Student: The target is a domain of NFATC2-interacting protein: MTINVYCGSVSSRHLYEVSDSDTIKSVMERCSEEHGVDFNKGMTNLNGMPLKIMDMDKTFADFEVSDTAFLVNSPKSDGGRQ

The starting binder is an antibody Fv: VH: QVQLVQSGAEVKKPGSSVKVSCKASGGIFRFSPISWVRQAPGQGLEWMGWILPVWGFTNYAQKFQGRVIITADESSNTAYMELNSLKSEDTAVYYCAKPYYNEEDRVSSANSGALGIWGQGTMVTVSS VL: DIVLTQTPLSLPVSLGDQASISCRSSQSLSEKLAKRRLHWYLQKPGQSPKLLIYKASNRFSGVPDRFSGSGSGTDFTLKISRVEAEDLGVYFCSQVQEEFPTTFGAGTKLELK

Predicted structure:
Amino acid sequence: MTINVYCGSVSSRHLYEVSDSDTIKSVMERCSEEHGVDFNKGMTNLNGMPLKIMDMDKTFADFEVSDTAFLVNSPKSDGGRQ
Amino acid sequence: QVQLVQSGAEVKKPGSSVKVSCKASGGIFRFSPISWVRQAPGQGLEWMGWILPVWGFTNYAQKFQGRVIITADESSNTAYMELNSLKSEDTAVYYCAKPYYNEEDRVSSANSGALGIWGQGTMVTVSS
Amino acid sequence: DIVLTQTPLSLPVSLGDQASISCRSSQSLSEKLAKRRLHWYLQKPGQSPKLLIYKASNRFSGVPDRFSGSGSGTDFTLKISRVEAEDLGVYFCSQVQEEFPTTFGAGTKLELK
């Protein structure tokens, strides 16, 4: 299933039309390579949920994304825990 | 813990506008949508729209398109809902709410769209 | 637009009773999406709504195990195995859809006989 992923930093965003079978990491790597977003700094959120290292090989389908996802890197942790 | 604190009650005349604020504290403001939902006295809940603060994306219910403006101020962690051309039918409690994930079920709960956090509500009364 | 029809609109109970509330969608999303996007809220008198059940059957954090949800397709049910005084209020179902506005049912008022 095709989904829209907006990927970027707090100050920029880039649209990726991808398969929900693609991994979170694959979109982050494209965004890093194409636009210079450094996902090794700070924290990355998927729709407001802070990602953990074990999430990187999961797909958007594993997270039950069915239409649109916001994948945002923040240079400093904002906290996002319950 | 994330909390949403709304501005106080307002009394308005027909034809005027109202702007309700919703301040987030104790959590992430910018990275997930904030929705506005209203409830007329004795009635059910009615979704009005949402904003994603980090990028300013908005989505409005068709019923309110053209009358509602939802904005966000990232520096103050505050979202706003402005409703124009008020009518008596707009008398309602206005809530802000946001999706929130269940920490024990993060992967499967993060994208359900379930509104886990609600403001306390703001009564807006429209009368002559 | 999807319409969510709740029955009954008013449900008188005695404390300790089992209660059952129905939510029916006018359109069926795929079976997976219908469950993933169907949620239940409780609004106690004078309070904001609070999330009880997400994705048709999952209790949100802090929700007692006397609450359970079930269903698929167009038909969903919320059950309370033993009603306590704190459970009184109005229950709303909702269904979230990216292509459609989020829809709420009209509510079911759980009240003492």

How does it sit?

Tutor: The structures and binding effects here, however plausible, are computed rather than measured. Numbering runs sequentially along each chain; binder residues are marked heavy or light, and unmarked ones are the target's.

Heavy Val54, Trp55 and Phe57, in CDR-H2, cover the target's sheet around Tyr6, Phe70 and Val72, with heavy Phe31 of CDR-H1 alongside. CDR-H3 lies over Met49 and Phe63, while light Arg36 and Lys55 form salt bridges with the target's Glu64. This design is our first parent.

Student: True or false: heavy Arg106Lys/Val107Thr/Leu115Phe with light Arg36Ser would favor binding.

Tutor: False; it is predicted to disfavor binding greatly. In the parent, heavy Arg106 pairs with Asp55, heavy Val107 rests against Lys58 and Phe63, and light Arg36 pairs with Glu64, while heavy Leu115 has no lasting contact. The mutant cannot be placed reliably, so lost charge pairing is only a possible cause.

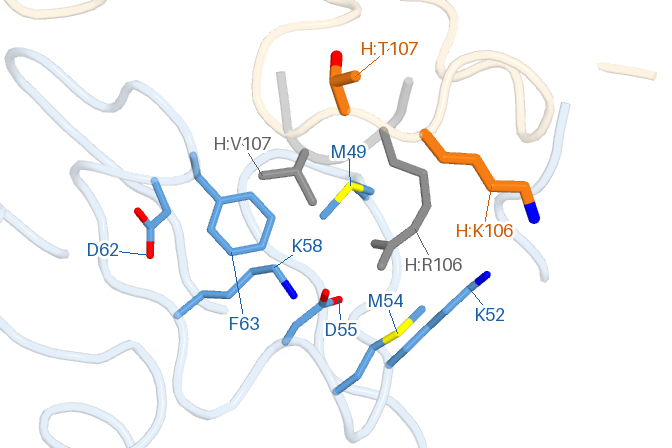
Heavy Arg106Lys/Val107Thr is overlaid on the parent's pose near Met49, Lys52, Asp55 and Phe63, with old side chains gray, new ones orange and target residues blue. Only one of the repeated predictions is pictured each time, with dashes for its possible hydrogen bonds; the text counts only contacts that most of the models share.

Student: Is heavy Ile28Lys/Val54Ile/Phe57Trp with light Lys55Arg a gain or a loss?

Tutor: A large predicted loss. Heavy Ile54 keeps Val10 but loses Val72, heavy Trp57 loses Arg13, and heavy Lys28 only grazes the target's tail. Light Arg55 preserves the Glu64 bridge. The larger CDR-H2 side chains may fit the sheet poorly, but no single mutation can be blamed.

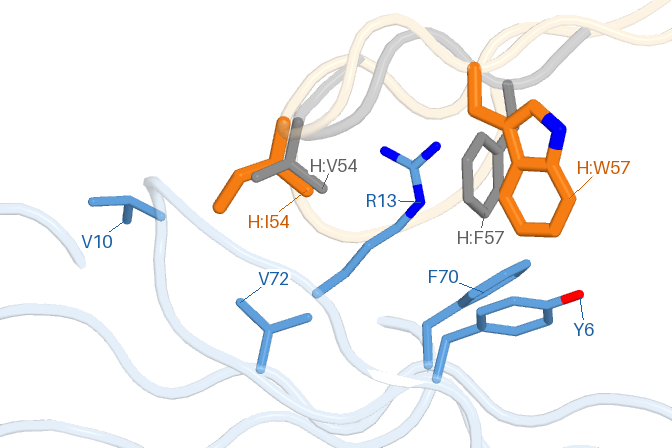
Heavy Phe57Trp/Val54Ile is shown with Tyr6, Val10, Arg13, Phe70 and Val72.

Student: With heavy Ile34Val/Phe57Leu/Ala110Ser and light Glu99Phe, is binding tightened or loosened?

Tutor: Tightened, by the look of the prediction, so this becomes the parent. Light Glu99 has no stable partner, whereas light Phe99 meets Asn47 and Phe70. Heavy Leu57 keeps only Phe70, which heavy Trp50 now also reaches. Heavy Ser110 slips off Met49, and heavy Val34 stays out of contact. Burying Phe70 among hydrophobic side chains may help, though the mutations share the credit.

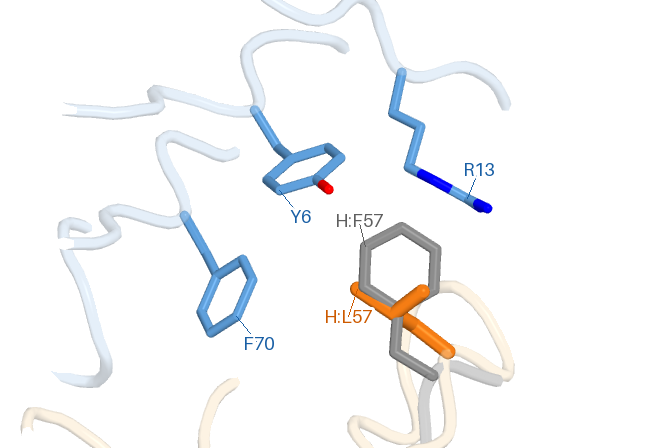
Heavy Phe57Leu is shown with Tyr6, Arg13 and Phe70.

Student: Would heavy Arg30Phe/Phe31Trp/Ser32Ile with light Arg36Leu be a stronger or weaker candidate?

Tutor: Much weaker, as modelled. Heavy Phe30 cannot keep the Asp78 salt bridge, and heavy Trp31 loses Val72 and the backbone hydrogen bond to Gly48. Heavy Ile32 settles against Gly48, but light Leu36 hardly reaches Glu64. Hydrophobic bulk seems a poor substitute for these polar interactions.

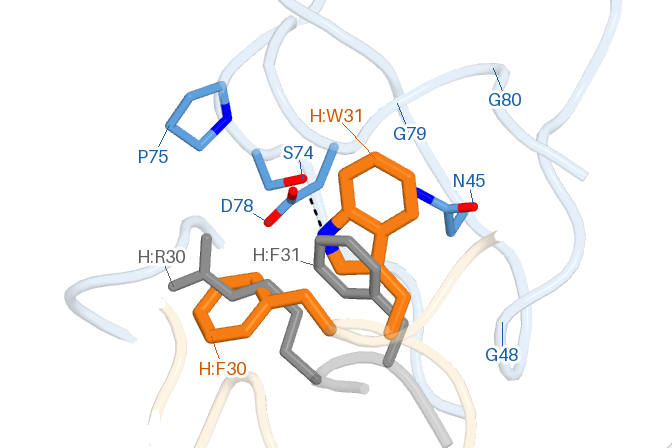
Heavy Phe31Trp/Arg30Phe is shown with Asn45, Gly48, Ser74 and Asp78.

Student: True or false: heavy Leu57Pro would favor binding.

Tutor: False; predicted binding falls sharply. Proline touches Arg13 instead of Phe70, and CDR-L3 loses contacts with Ser66 and Asp67. It probably uncovers part of Phe70, and its rigid backbone may distort CDR-H2.

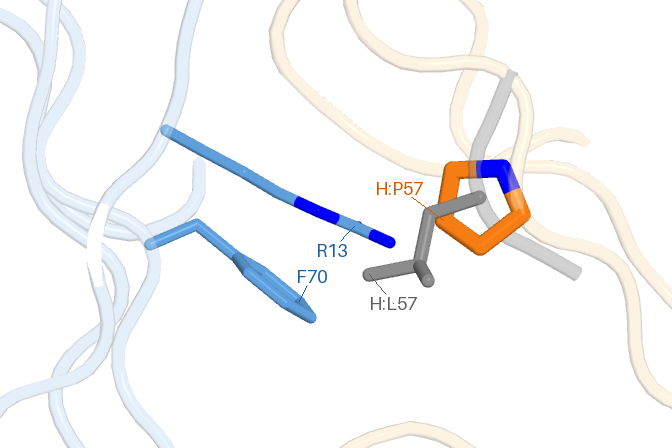
Heavy Leu57Pro is shown with Arg13 and Phe70.

Student: Is heavy Phe31Thr a gain or a loss, in your view?

Tutor: A predicted loss. Threonine keeps Val72 and the Gly48 backbone bond, and even adds a hydrogen bond to Asn45, but no longer reaches Ser74. The ring's broad coverage seems worth more than the new bond.

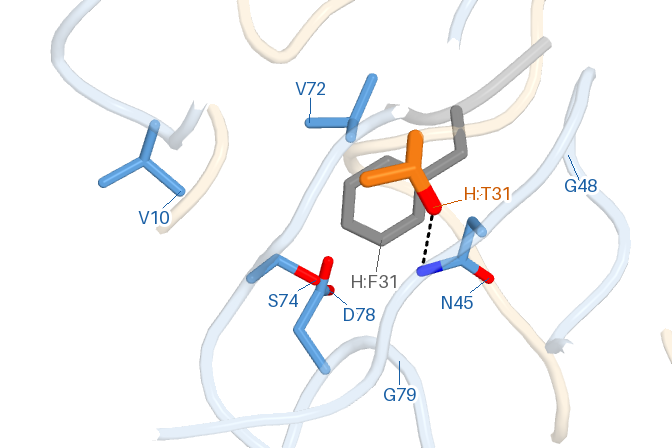
Heavy Phe31Thr is shown with Asn45, Gly48, Val72 and Ser74.

Student: Does heavy Val54Ala tighten or loosen binding?

Tutor: It is expected to loosen it greatly. Valine's branches nestle against Val10 and Val72, which alanine merely brushes. Heavy Trp55 picks up Val10, but a hydrophobic gap probably remains.

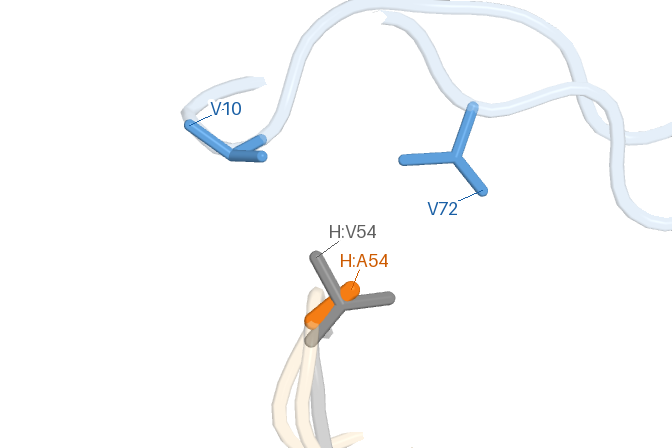
Heavy Val54Ala is shown with Val10 and Val72.

Student: Would heavy Glu103Asp be stronger or weaker?

Tutor: Neither; it is predicted to be about equivalent, and the parent stays. The shorter acid loses the salt bridge to Lys52, suggesting that this pair adds little, perhaps because water competes for both charges.

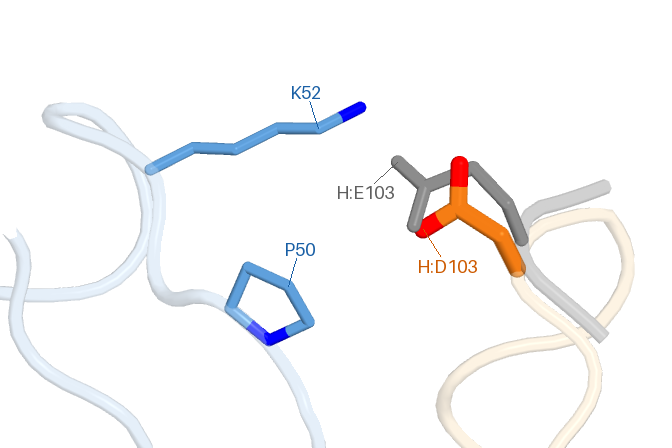
Heavy Glu103Asp is shown with Pro50 and Lys52.

Student: True or false: heavy Leu57Met/Pro99Lys/Arg106Tyr/Val107Ile would favor binding.

Tutor: False; it is computed to disfavor binding. Heavy Met57 adds Tyr6, and heavy Lys99 gains a hydrogen bond to the Asn47 backbone. However, heavy Tyr106 trades the Asp55 salt bridge for a hydrogen bond and releases the Pro50 backbone, while heavy Ile107 loses Glu64. Those losses may outweigh the additions.

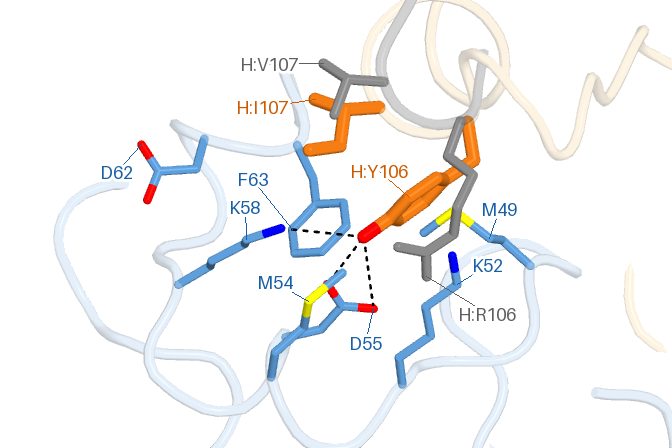
Heavy Arg106Tyr/Val107Ile is shown with Met49, Lys52, Asp55 and Phe63.

Student: Would you call heavy Trp55Val a gain or a loss?

Tutor: A large loss, as predicted structures have it. Tryptophan spans Tyr6, Cys7, Gly8, Arg13, Phe70 and Val72, hydrogen bonding to the backbone of Ser9 and Ser12. Valine retains only Phe70, the binder shifts, and heavy Val54 loses its partners. That suggests an anchor combining a broad ring with a hydrogen bond donor.

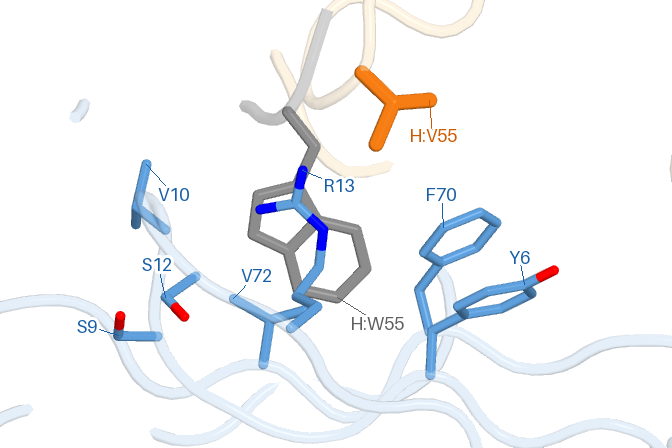
Heavy Trp55Val is shown with Tyr6, Ser9, Ser12, Arg13, Phe70 and Val72.

Student: With light Pro101Arg, is binding tightened or loosened?

Tutor: Tightened, in the prediction, and this mutant becomes the parent. Neither residue holds a target contact, so direct interactions don't explain it. Elsewhere, light Phe99 gains Tyr6 and light Leu33 gains Ser66, while some other contacts lapse. Replacing proline may let CDR-L3 settle differently.

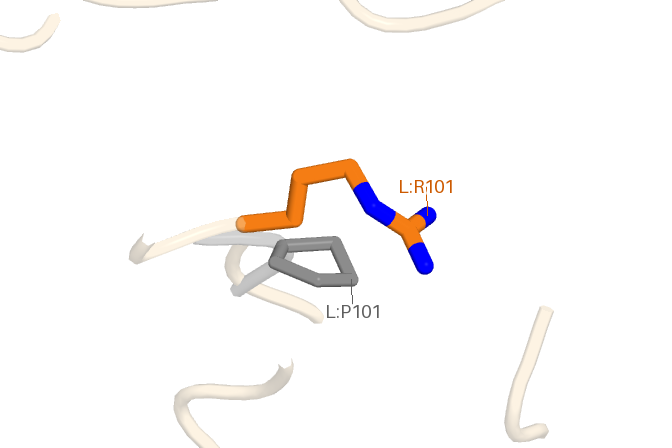
Light Pro101Arg is shown with no target residue near enough to draw.

Student: Would heavy Ile28Thr make a stronger or weaker candidate?

Tutor: Neither; modelled binding is about the same, so the parent stays. Isoleucine only skims Gln82, and threonine has no regular partner, so there seems little to lose.

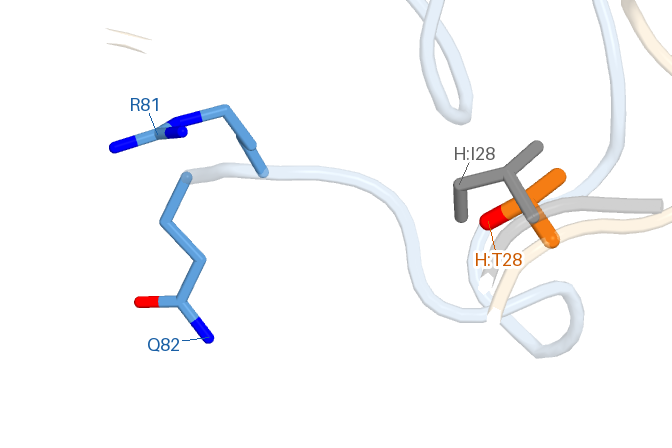
Heavy Ile28Thr is shown with Arg81 and Gln82.

Student: True or false: heavy Gly26Arg/Trp55Met/Leu57Arg/Glu103Arg would favor binding.

Tutor: False; predicted binding is far poorer. Heavy Met55 loses Phe70 and the bonds to Ser9 and Ser12. Heavy Arg57 hydrogen bonds to Tyr6 but leaves Phe70 and puts positive charge beside Arg13. Heavy Arg103 loses the Lys52 bridge, and heavy Arg26 meets Arg81. Lost packing and repulsion may both contribute.

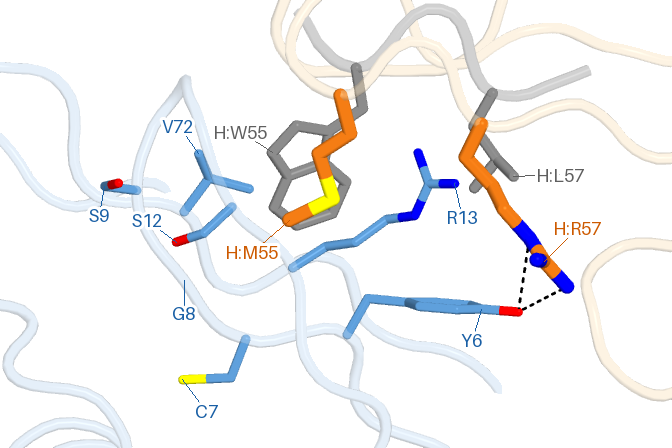
Heavy Trp55Met/Leu57Arg is shown with Tyr6, Ser9, Ser12, Arg13 and Val72.

Student: Is heavy Trp55Lys/Arg106Gln with light Arg36Tyr/Lys55Arg a gain or a loss?

Tutor: A large computed loss. No dependable placement emerges, so the new contacts are unknown. The mutant removes the ring covering the sheet and the arginines pairing with Asp55 and Glu64, any of which could matter.

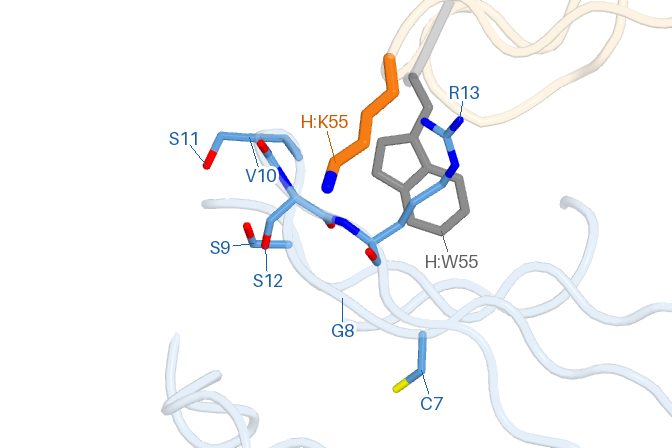
Heavy Trp55Lys is overlaid on the parent's pose beside the target's Cys7 through Arg13.

Student: With heavy Leu57Phe, is binding tightened or loosened?

Tutor: Neither, by prediction, and the parent stays. Phenylalanine keeps Arg13 and Phe70 and adds Tyr6, while light Arg37 loses its bond to Ser66. Either side chain seems to serve, which hints that the earlier gain involving heavy Phe57Leu owes more to the accompanying mutations.

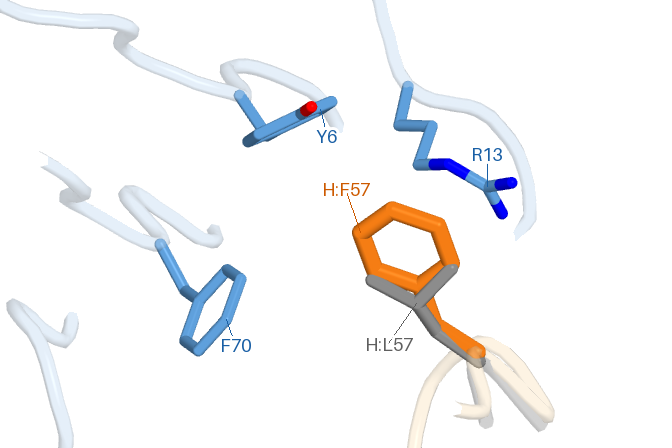
Heavy Leu57Phe is shown with Tyr6, Arg13 and Phe70.

Student: Which design is best overall?

Tutor: The one carrying heavy Ile34Val/Phe57Leu/Ala110Ser and light Glu99Phe/Pro101Arg. It is predicted to bind far better than the start, with a confidently modelled interface: VH: QVQLVQSGAEVKKPGSSVKVSCKASGGIFRFSPVSWVRQAPGQGLEWMGWILPVWGLTNYAQKFQGRVIITADESSNTAYMELNSLKSEDTAVYYCAKPYYNEEDRVSSSNSGALGIWGQGTMVTVSS VL: DIVLTQTPLSLPVSLGDQASISCRSSQSLSEKLAKRRLHWYLQKPGQSPKLLIYKASNRFSGVPDRFSGSGSGTDFTLKISRVEAEDLGVYFCSQVQEFFRTTFGAGTKLELK

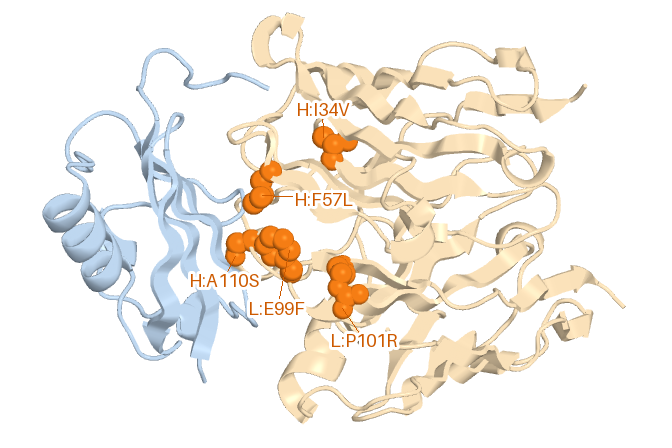
The final complex shows the target pale blue and the binder pale orange, with side chains changed from the start as orange spheres.

Student: What does this target want from a binder?

Tutor: The predictions favor close hydrophobic cover around Tyr6, Val10, Phe70 and Val72: tryptophan at heavy 55, valine at heavy 54, phenylalanine at heavy 31, and leucine or phenylalanine at heavy 57. Light Phe99 extends that cover, though its contribution is never isolated, and arginine beats proline at light 101, apparently indirectly.

Around this patch, the favored designs pair heavy Arg30 with Asp78, heavy Arg106 with Asp55, and light Arg36 and light Lys55 with Glu64, although the evidence comes only from combined mutations. Heavy 28 tolerates threonine, and heavy 103 aspartate. The predictions argue against shrinking heavy 31, 54 or 55, against proline at heavy 57 and, more tentatively, against positive charge beside the target's Arg13.